Q: How can a nanobody grip a surface where greasy side chains sit beside charged ones and an exposed strand edge? That is the problem posed by this site on a YukD-family type VII secretion protein from Faecalibacterium sp. An77.

Target sequence: MDKILVTFEVPSLALRFDAWVPGFMTPEQLRPLLFSLLKGLTNDAYAPSGEEVFCRKDDSRLLPLTVSLRDMQVENGDHLLMF

Starting nanobody: QVQLQESGGGLVQAGGSLRLSCAASGTIDSNYYMGWYRQAPGKEREFVAAILWNGSAYYADSVKGRFTISRDNAKNTVYLQMNSLKPEDTAVYYCAVLKLVSLRPGEDDYWGQGTQVTVSS

Structure prediction before any mutation:
Amino acid sequence: MDKILVTFEVPSLALRFDAWVPGFMTPEQLRPLLFSLLKGLTNDAYAPSGEEVFCRKDDSRLLPLTVSLRDMQVENGDHLLMF
Amino acid sequence: QVQLQESGGGLVQAGGSLRLSCAASGTIDSNYYMGWYRQAPGKEREFVAAILWNGSAYYADSVKGRFTISRDNAKNTVYLQMNSLKPEDTAVYYCAVLKLVSLRPGEDDYWGQGTQVTVSS
């Protein structure tokens, strides 16, 4: 199993959740999957813009949309903000 | 429900090739990926390769350049072409359909029964 346990925080929704995601995925590939998950978590109230970005909570750096989580050295227990 | 059946395993000499197939009997949407994992005796199961519904493929470092994963959507089948086989590739190879993003480990994962690949020197 090549998944990473990541804490996602969505400040606009005041939501925080843990999820297992494959390390080979990029942020642009994760977005539609997280949209689907967030719609489920909010009973379809979540309305994504389609332009969401991710930031590392610890150093406030934006994640490049086309680089895998593994290549950006995201590890188990890391926190990513989505806004 | 998804059922998976692997085929194509066997005995091959080092430097040889094998092609594994995995037929899926259910519907697989874009929330899932198909992949191959392997387990040698006394070792933990390890990732080999994965393919997304859009055709994007990913490989473990140990097999990059030697193995190729591919998918035939019309047959609902994934393949693993294994070239330049080495004795250390000897393992039971498992096909899997795995949820890409999950709130719990193993949630909604589906596994085949495995097919033996043995590479002799």

A: It needs to cover the nonpolar patches while giving nearby polar groups partners. The structures and outcomes here all come from computation, not experiment. Numbering is sequential along each chain, not by an antibody scheme.

At the start, the binder's CDR3 runs along the target strand at W20 and reaches helix residues L33 and L37. Binder Y33, F47, A50 and Y58 gather around target F24, in a loop. Every edit is to the binder.

Q: The first round is L103W, in CDR3, where leucine rests against target L37. Would this variant bind less well than the starting design?

A: Yes, it is predicted to bind far less well. Tryptophan reaches target F17 and L41 as well as L37, but its rigid ring may be too bulky to settle comfortably against the helix. The starting design remains the current lead.

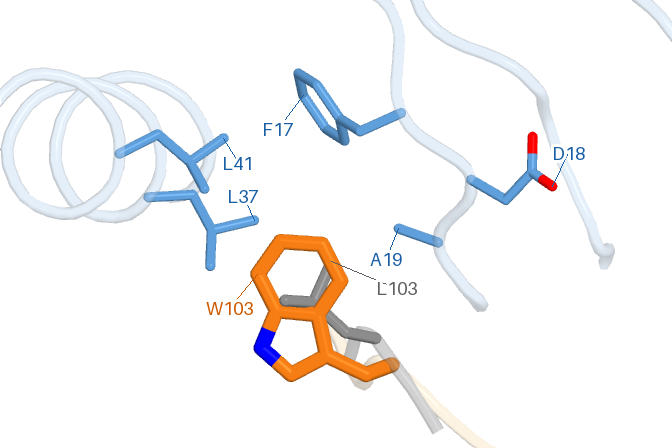
L103W beside target F17, L37 and L41, with the old side chain gray, the new one orange and target residues blue. Only one of the repeated predictions is pictured each time, with dashes for its possible hydrogen bonds; some don't hold up in repeat predictions, and the text doesn't count them.

Q: In CDR2, Y58 lies against target F24 and hydrogen-bonds to Q29. What is the predicted consequence of Y58I for binding?

A: Decline. Isoleucine still touches F24 but cannot bond to Q29. Tyrosine probably suits this spot because it serves both a nonpolar and a polar neighbour.

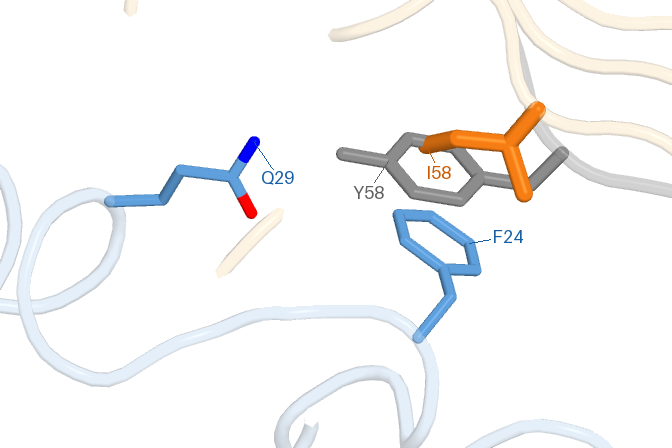
Y58I with target F24 and Q29.

Q: K99, in CDR3, makes a backbone hydrogen bond to target K3. Would you expect K99E to destabilise the complex?

A: Yes, the complex is likely destabilised. The backbone bond survives, so the contacts do not explain the loss. Placing an acid near a target lysine does not guarantee a salt bridge.

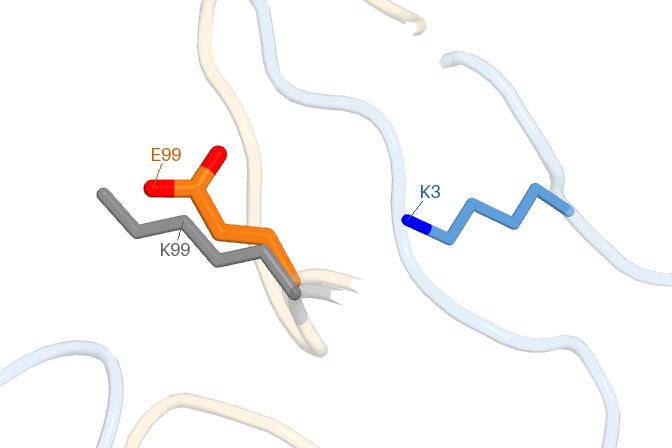
K99E with target K3.

Q: L100, also in CDR3, touches target M25 and L33. How does L100I compare with the current lead in affinity?

A: It outperforms the lead in the predictions and replaces it. Isoleucine keeps both contacts and adds target P22. Binder Y33 also meets P22, and binder S102 gains a hydrogen bond to target K3. Branching closer to the backbone may fit this hydrophobic patch more snugly.

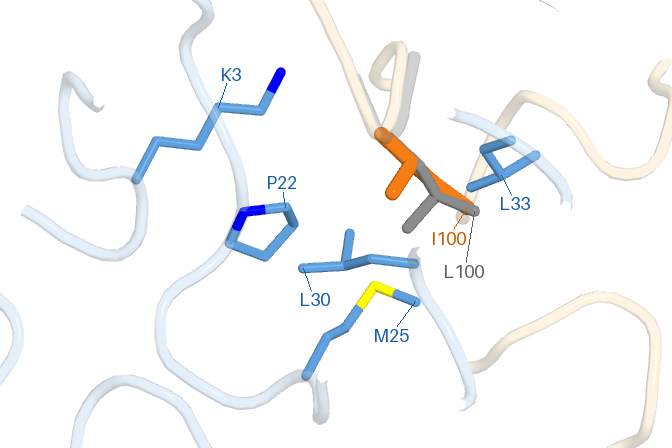
L100I among target P22, M25, L30 and L33.

Q: Back at K99, with its backbone bond to target K3, what does K99N do to affinity?

A: It reduces the predicted affinity. Again the backbone bond stays and the contacts offer no explanation. Since an acid and a neutral amide both fare worse, lysine's length or positive charge may matter.

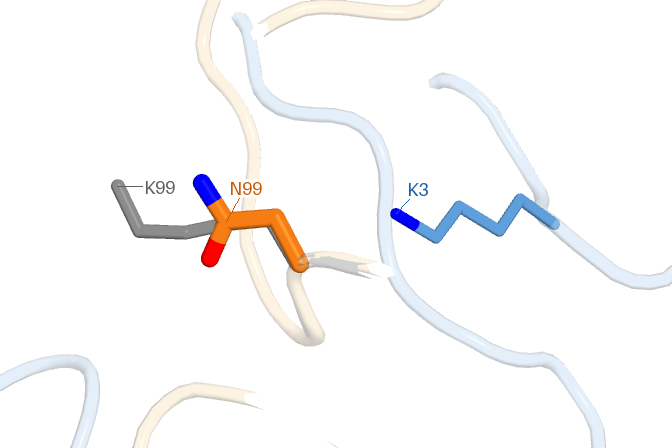
K99N with target K3.

Q: P105, in CDR3, sits against target W20. Would P105E make the binder better?

A: Probably, yes, as modelled, and it joins L100I in the current lead. Glutamate still lies against W20. Binder D109 gains a salt bridge to target K3 and binder Y33 touches that lysine, while S102 loses its bond to it. Removing proline's constraint may let the loop settle differently.

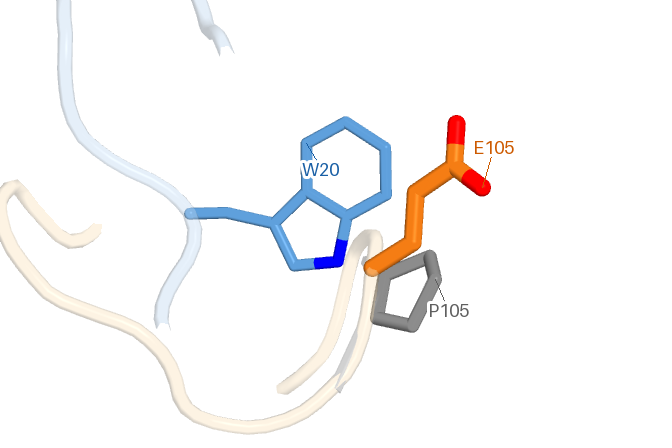
P105E with target W20.

Q: Binder S102 pairs backbone to backbone with target W20. Would S102N bind less well than the current lead?

A: No, it is predicted to bind about as well. Asparagine keeps the pairing, touches W20 and hydrogen-bonds to target K3, but the binder's D109 salt bridge disappears. These changes may cancel, and serine stays.

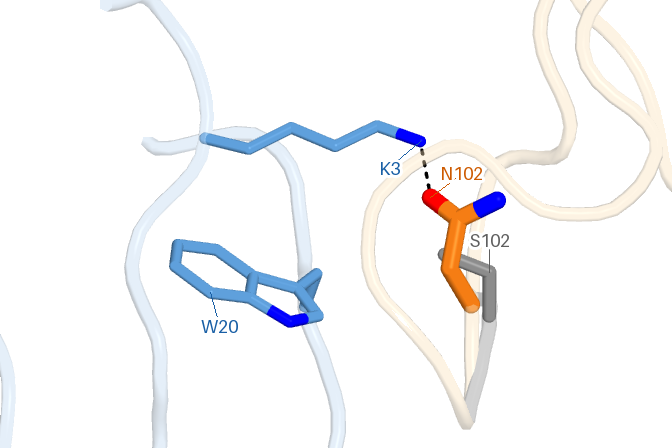
S102N with target K3 and W20.

Q: In the current lead, Y33 of CDR1 hydrogen-bonds to target D2 and contacts K3, P22 and F24. What is the prediction for Y33R?

A: Decline, and a large one. Arginine forms a salt bridge with D2 and keeps F24, but gives up K3 and P22. Binder A50 leaves F24, Y37 leaves D2, and D109 loses its bridge. The new charge pair apparently cannot replace the packing of an aromatic ring.

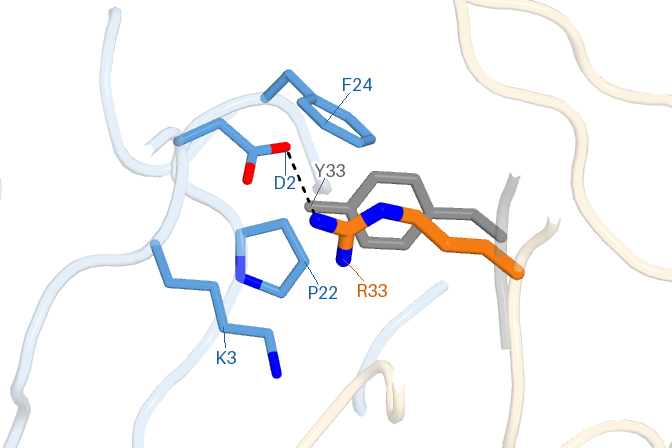
Y33R with target D2, K3, P22 and F24.

Q: Binder I100 nestles against target P22, M25 and L33. Would you expect I100W to destabilise the complex?

A: Yes, severely, according to the prediction. No reliable bound arrangement emerges, so there are no new contacts to describe. Tryptophan may simply be too large for the space.

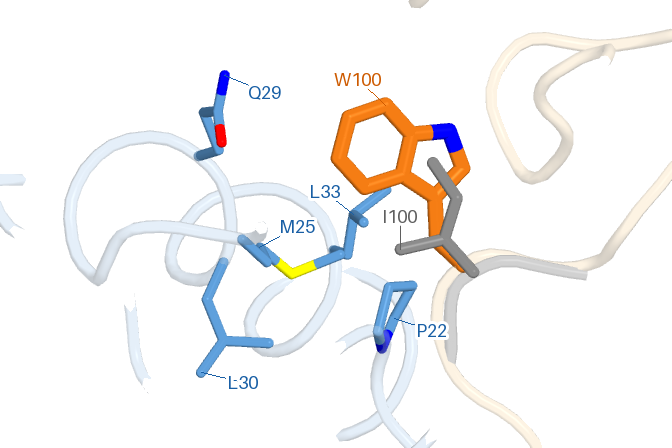
I100W with target P22, M25, Q29, L30 and L33.

Q: D109, in CDR3, has that salt bridge to target K3. How does D109N compare with the current lead?

A: Its computed affinity falls short. The neutral amide scarcely reaches K3, and binder Y33 loses contact with it too. Losing the charge is a plausible cause, though S102N gives up the same bridge without a net cost.

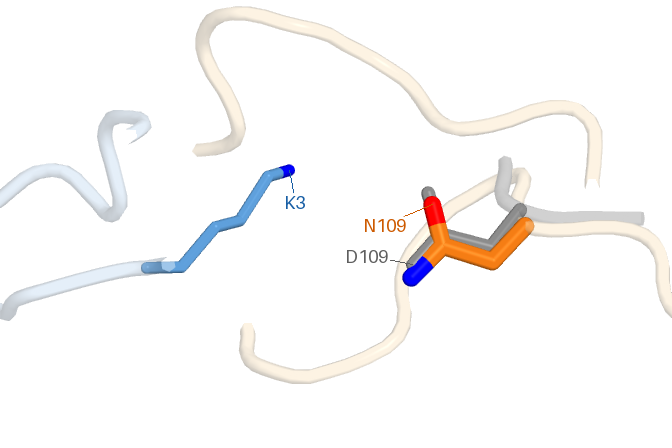
D109N with target K3.

Q: V101, in CDR3, contacts target V21, L33 and L34. What does V101F do to affinity?

A: It is predicted to reduce it. Phenylalanine keeps those neighbours and adds target F8, A19, L30 and L37. Wedging a ring between strand and helix may cause crowding that outweighs the extra contact.

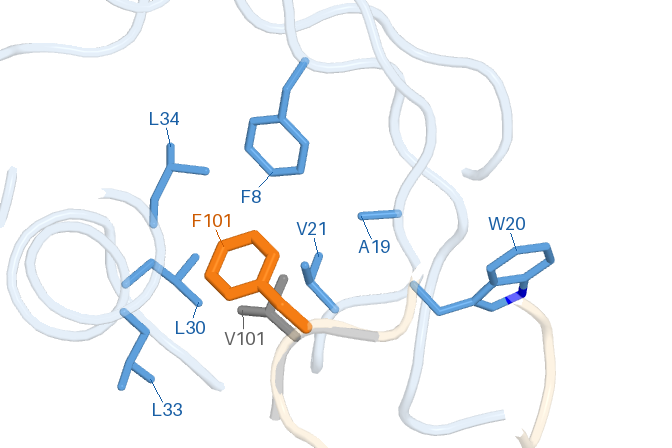
V101F among target F8, A19, V21, L30, L33 and L34.

Q: Y58 still touches target F24 and bonds to Q29. Would Y58I make the binder better now that it carries L100I/P105E?

A: Probably not; the prediction looks worse. Isoleucine again keeps F24 and loses Q29, with some reshuffling around binder Y33 and F47. The same loss in two backgrounds supports a role for tyrosine's hydrogen bond, though its ring may count too.

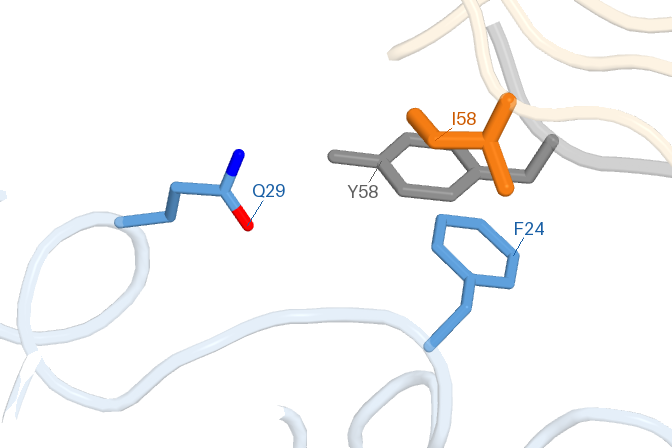
Y58I with target F24 and Q29.

Q: Would I100F, replacing the isoleucine against target P22, M25 and L33, bind less well than the current lead?

A: Yes, less well in the model. Phenylalanine holds M25 and L33 but misses P22, and binder L52 gains contact with target F24 as F47 loses it. Together with the leucine and tryptophan results, this suggests a space best filled by a compact, branched side chain.

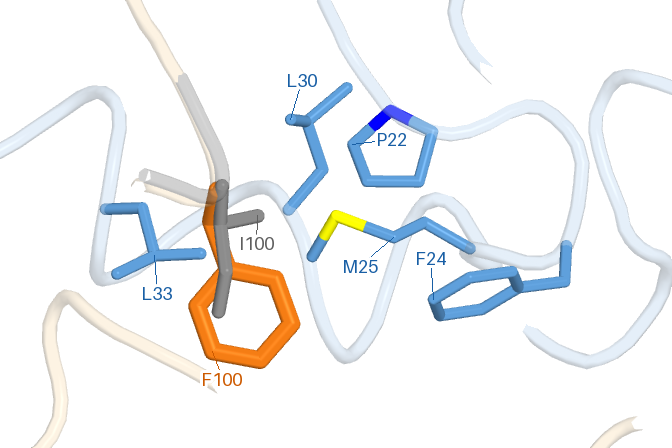
I100F with target P22, F24, M25, L30 and L33.

Q: Y33F removes the hydroxyl from the tyrosine that bonds to target D2 and touches K3, P22 and F24. What is expected for binding?

A: Decline. The ring stays on P22 and F24, but the D2 bond and K3 contact go. Binder S102 bonds to K3 while D109 loses its bridge. The hydroxyl seems to contribute something beyond the ring.

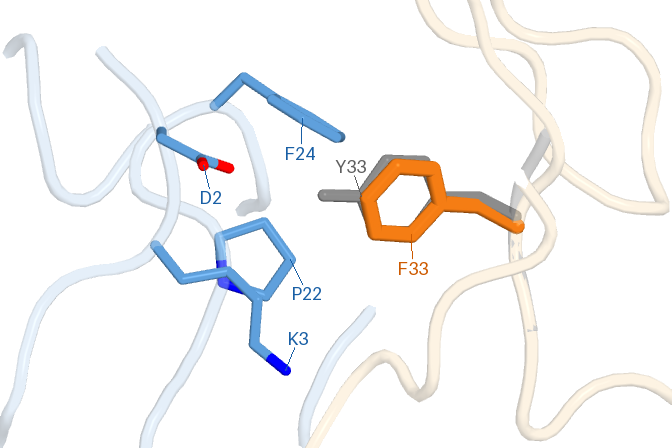
Y33F with target D2, K3, P22 and F24.

Q: Would you expect Y33W, replacing that same tyrosine between target D2, K3, P22 and F24, to destabilise the complex?

A: Yes, it is likely destabilised a great deal. Tryptophan touches K3, P22 and F24, but the D2 bond and the binder's D109 bridge are lost. Phenylalanine loses those too at less cost, so the added bulk probably hurts.

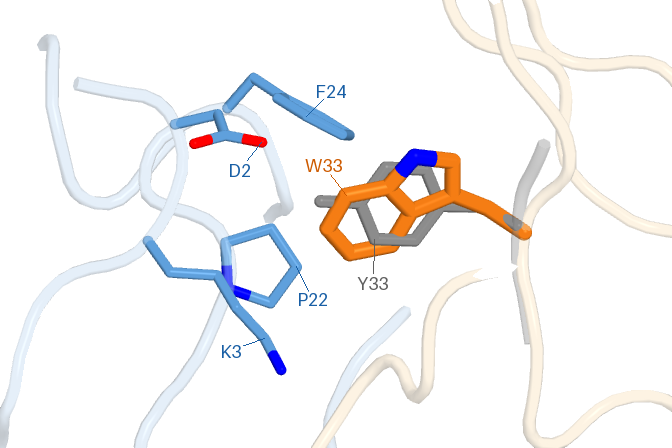
Y33W with target D2, K3, P22 and F24.

Q: How does Y33D, which puts an acid in place of the tyrosine bonded to target D2, compare with the current lead?

A: It falls far short in predicted affinity, and its placement on the target is too uncertain to read contacts from. Aspartate has no ring to offer P22 and F24, and it may repel D2.

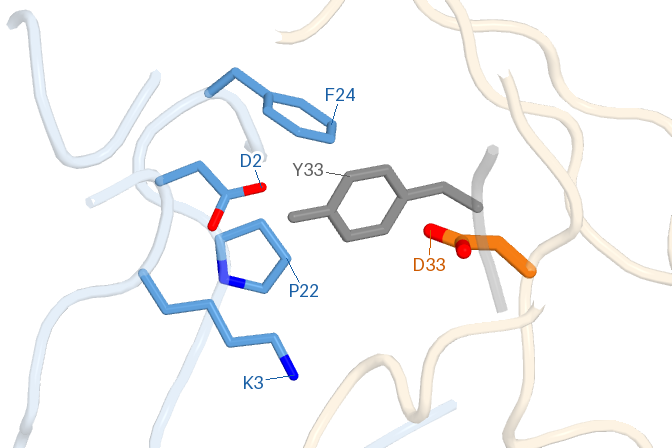
Y33D with target D2, K3, P22 and F24.

Q: Returning to S102 and its backbone pairing with target W20, what does S102T do to affinity?

A: It leaves the predicted affinity about where it is, so serine stays. The pairing persists, binder W53 picks up target M25, and the D109 bridge goes. Serine, asparagine and threonine perform alike, probably because the backbone does the main work.

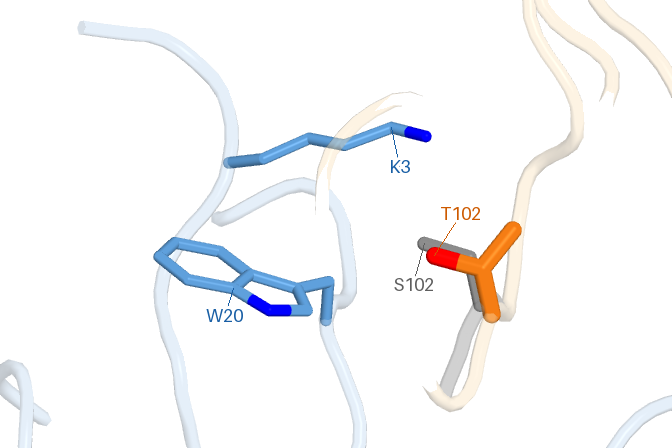
S102T with target K3 and W20.

Q: L98, near the start of CDR3, only grazes target D2 and K3. Would L98K make the binder better?

A: Probably, yes; it is predicted to bind better and becomes the current lead. Lysine forms a salt bridge with D2. Binder S102 regains its bond to K3, while Y33 and D109 let go of that residue. Unlike Y33R, this edit supplies a partner for D2 from a position with little packing to lose, which may explain the difference.

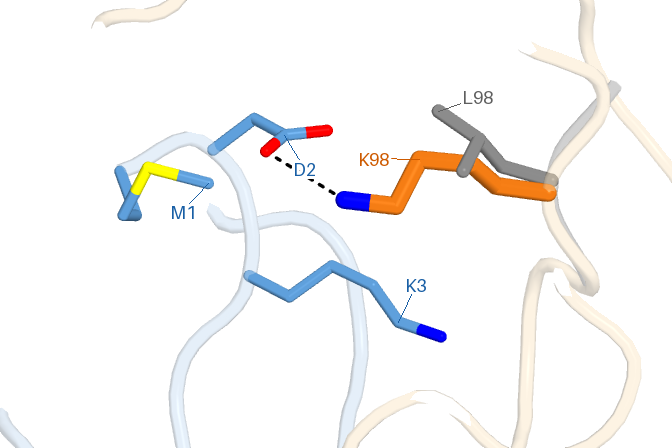
L98K with target M1, D2 and K3.

Q: Which design is best overall?

A: The one carrying L98K/L100I/P105E. It is predicted to bind far better than the starting design, and its interface is modelled with confidence.

Final nanobody: QVQLQESGGGLVQAGGSLRLSCAASGTIDSNYYMGWYRQAPGKEREFVAAILWNGSAYYADSVKGRFTISRDNAKNTVYLQMNSLKPEDTAVYYCAVKKIVSLREGEDDYWGQGTQVTVSS

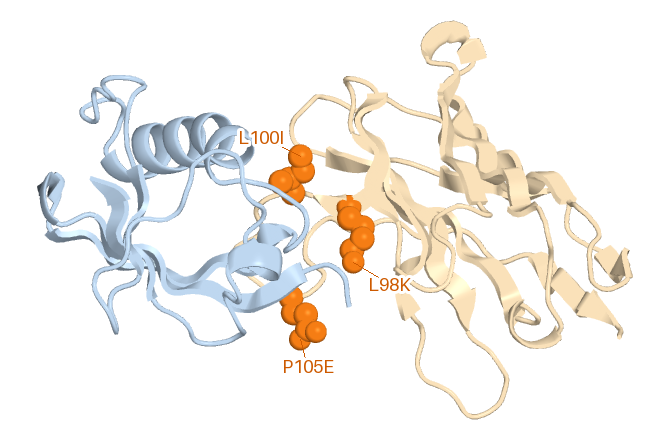
The final complex, with the target pale blue, the binder pale orange and the side chains that differ from the start as orange spheres.

Q: What does this target want from a binder?

A: The predictions favor moderately sized aliphatic side chains on its hydrophobic face: binder I100 against target P22, M25 and L33, V101 against V21, L33 and L34, and L103 against L37. Aromatic replacements fare worse at all three, even when they touch more of the target.

Around target F24, they favor tyrosines that both pack and hydrogen-bond, with binder Y33 reaching target D2 and Y58 reaching Q29, supported by binder F47 and A50. Target D2 also takes a hydrogen bond from binder Y37 and a salt bridge from K98.

Along the target's strands, binder K99 and S102 supply backbone bonds to K3 and W20. Position 102 tolerates the small polar residues tried, while lysine is preferred at 99 and glutamate over proline at 105. Aspartate beats asparagine at 109, although its salt bridge is absent from the final model. Above all, the predictions argue against crowding the hydrophobic face or trading Y33 for a charge or a larger ring.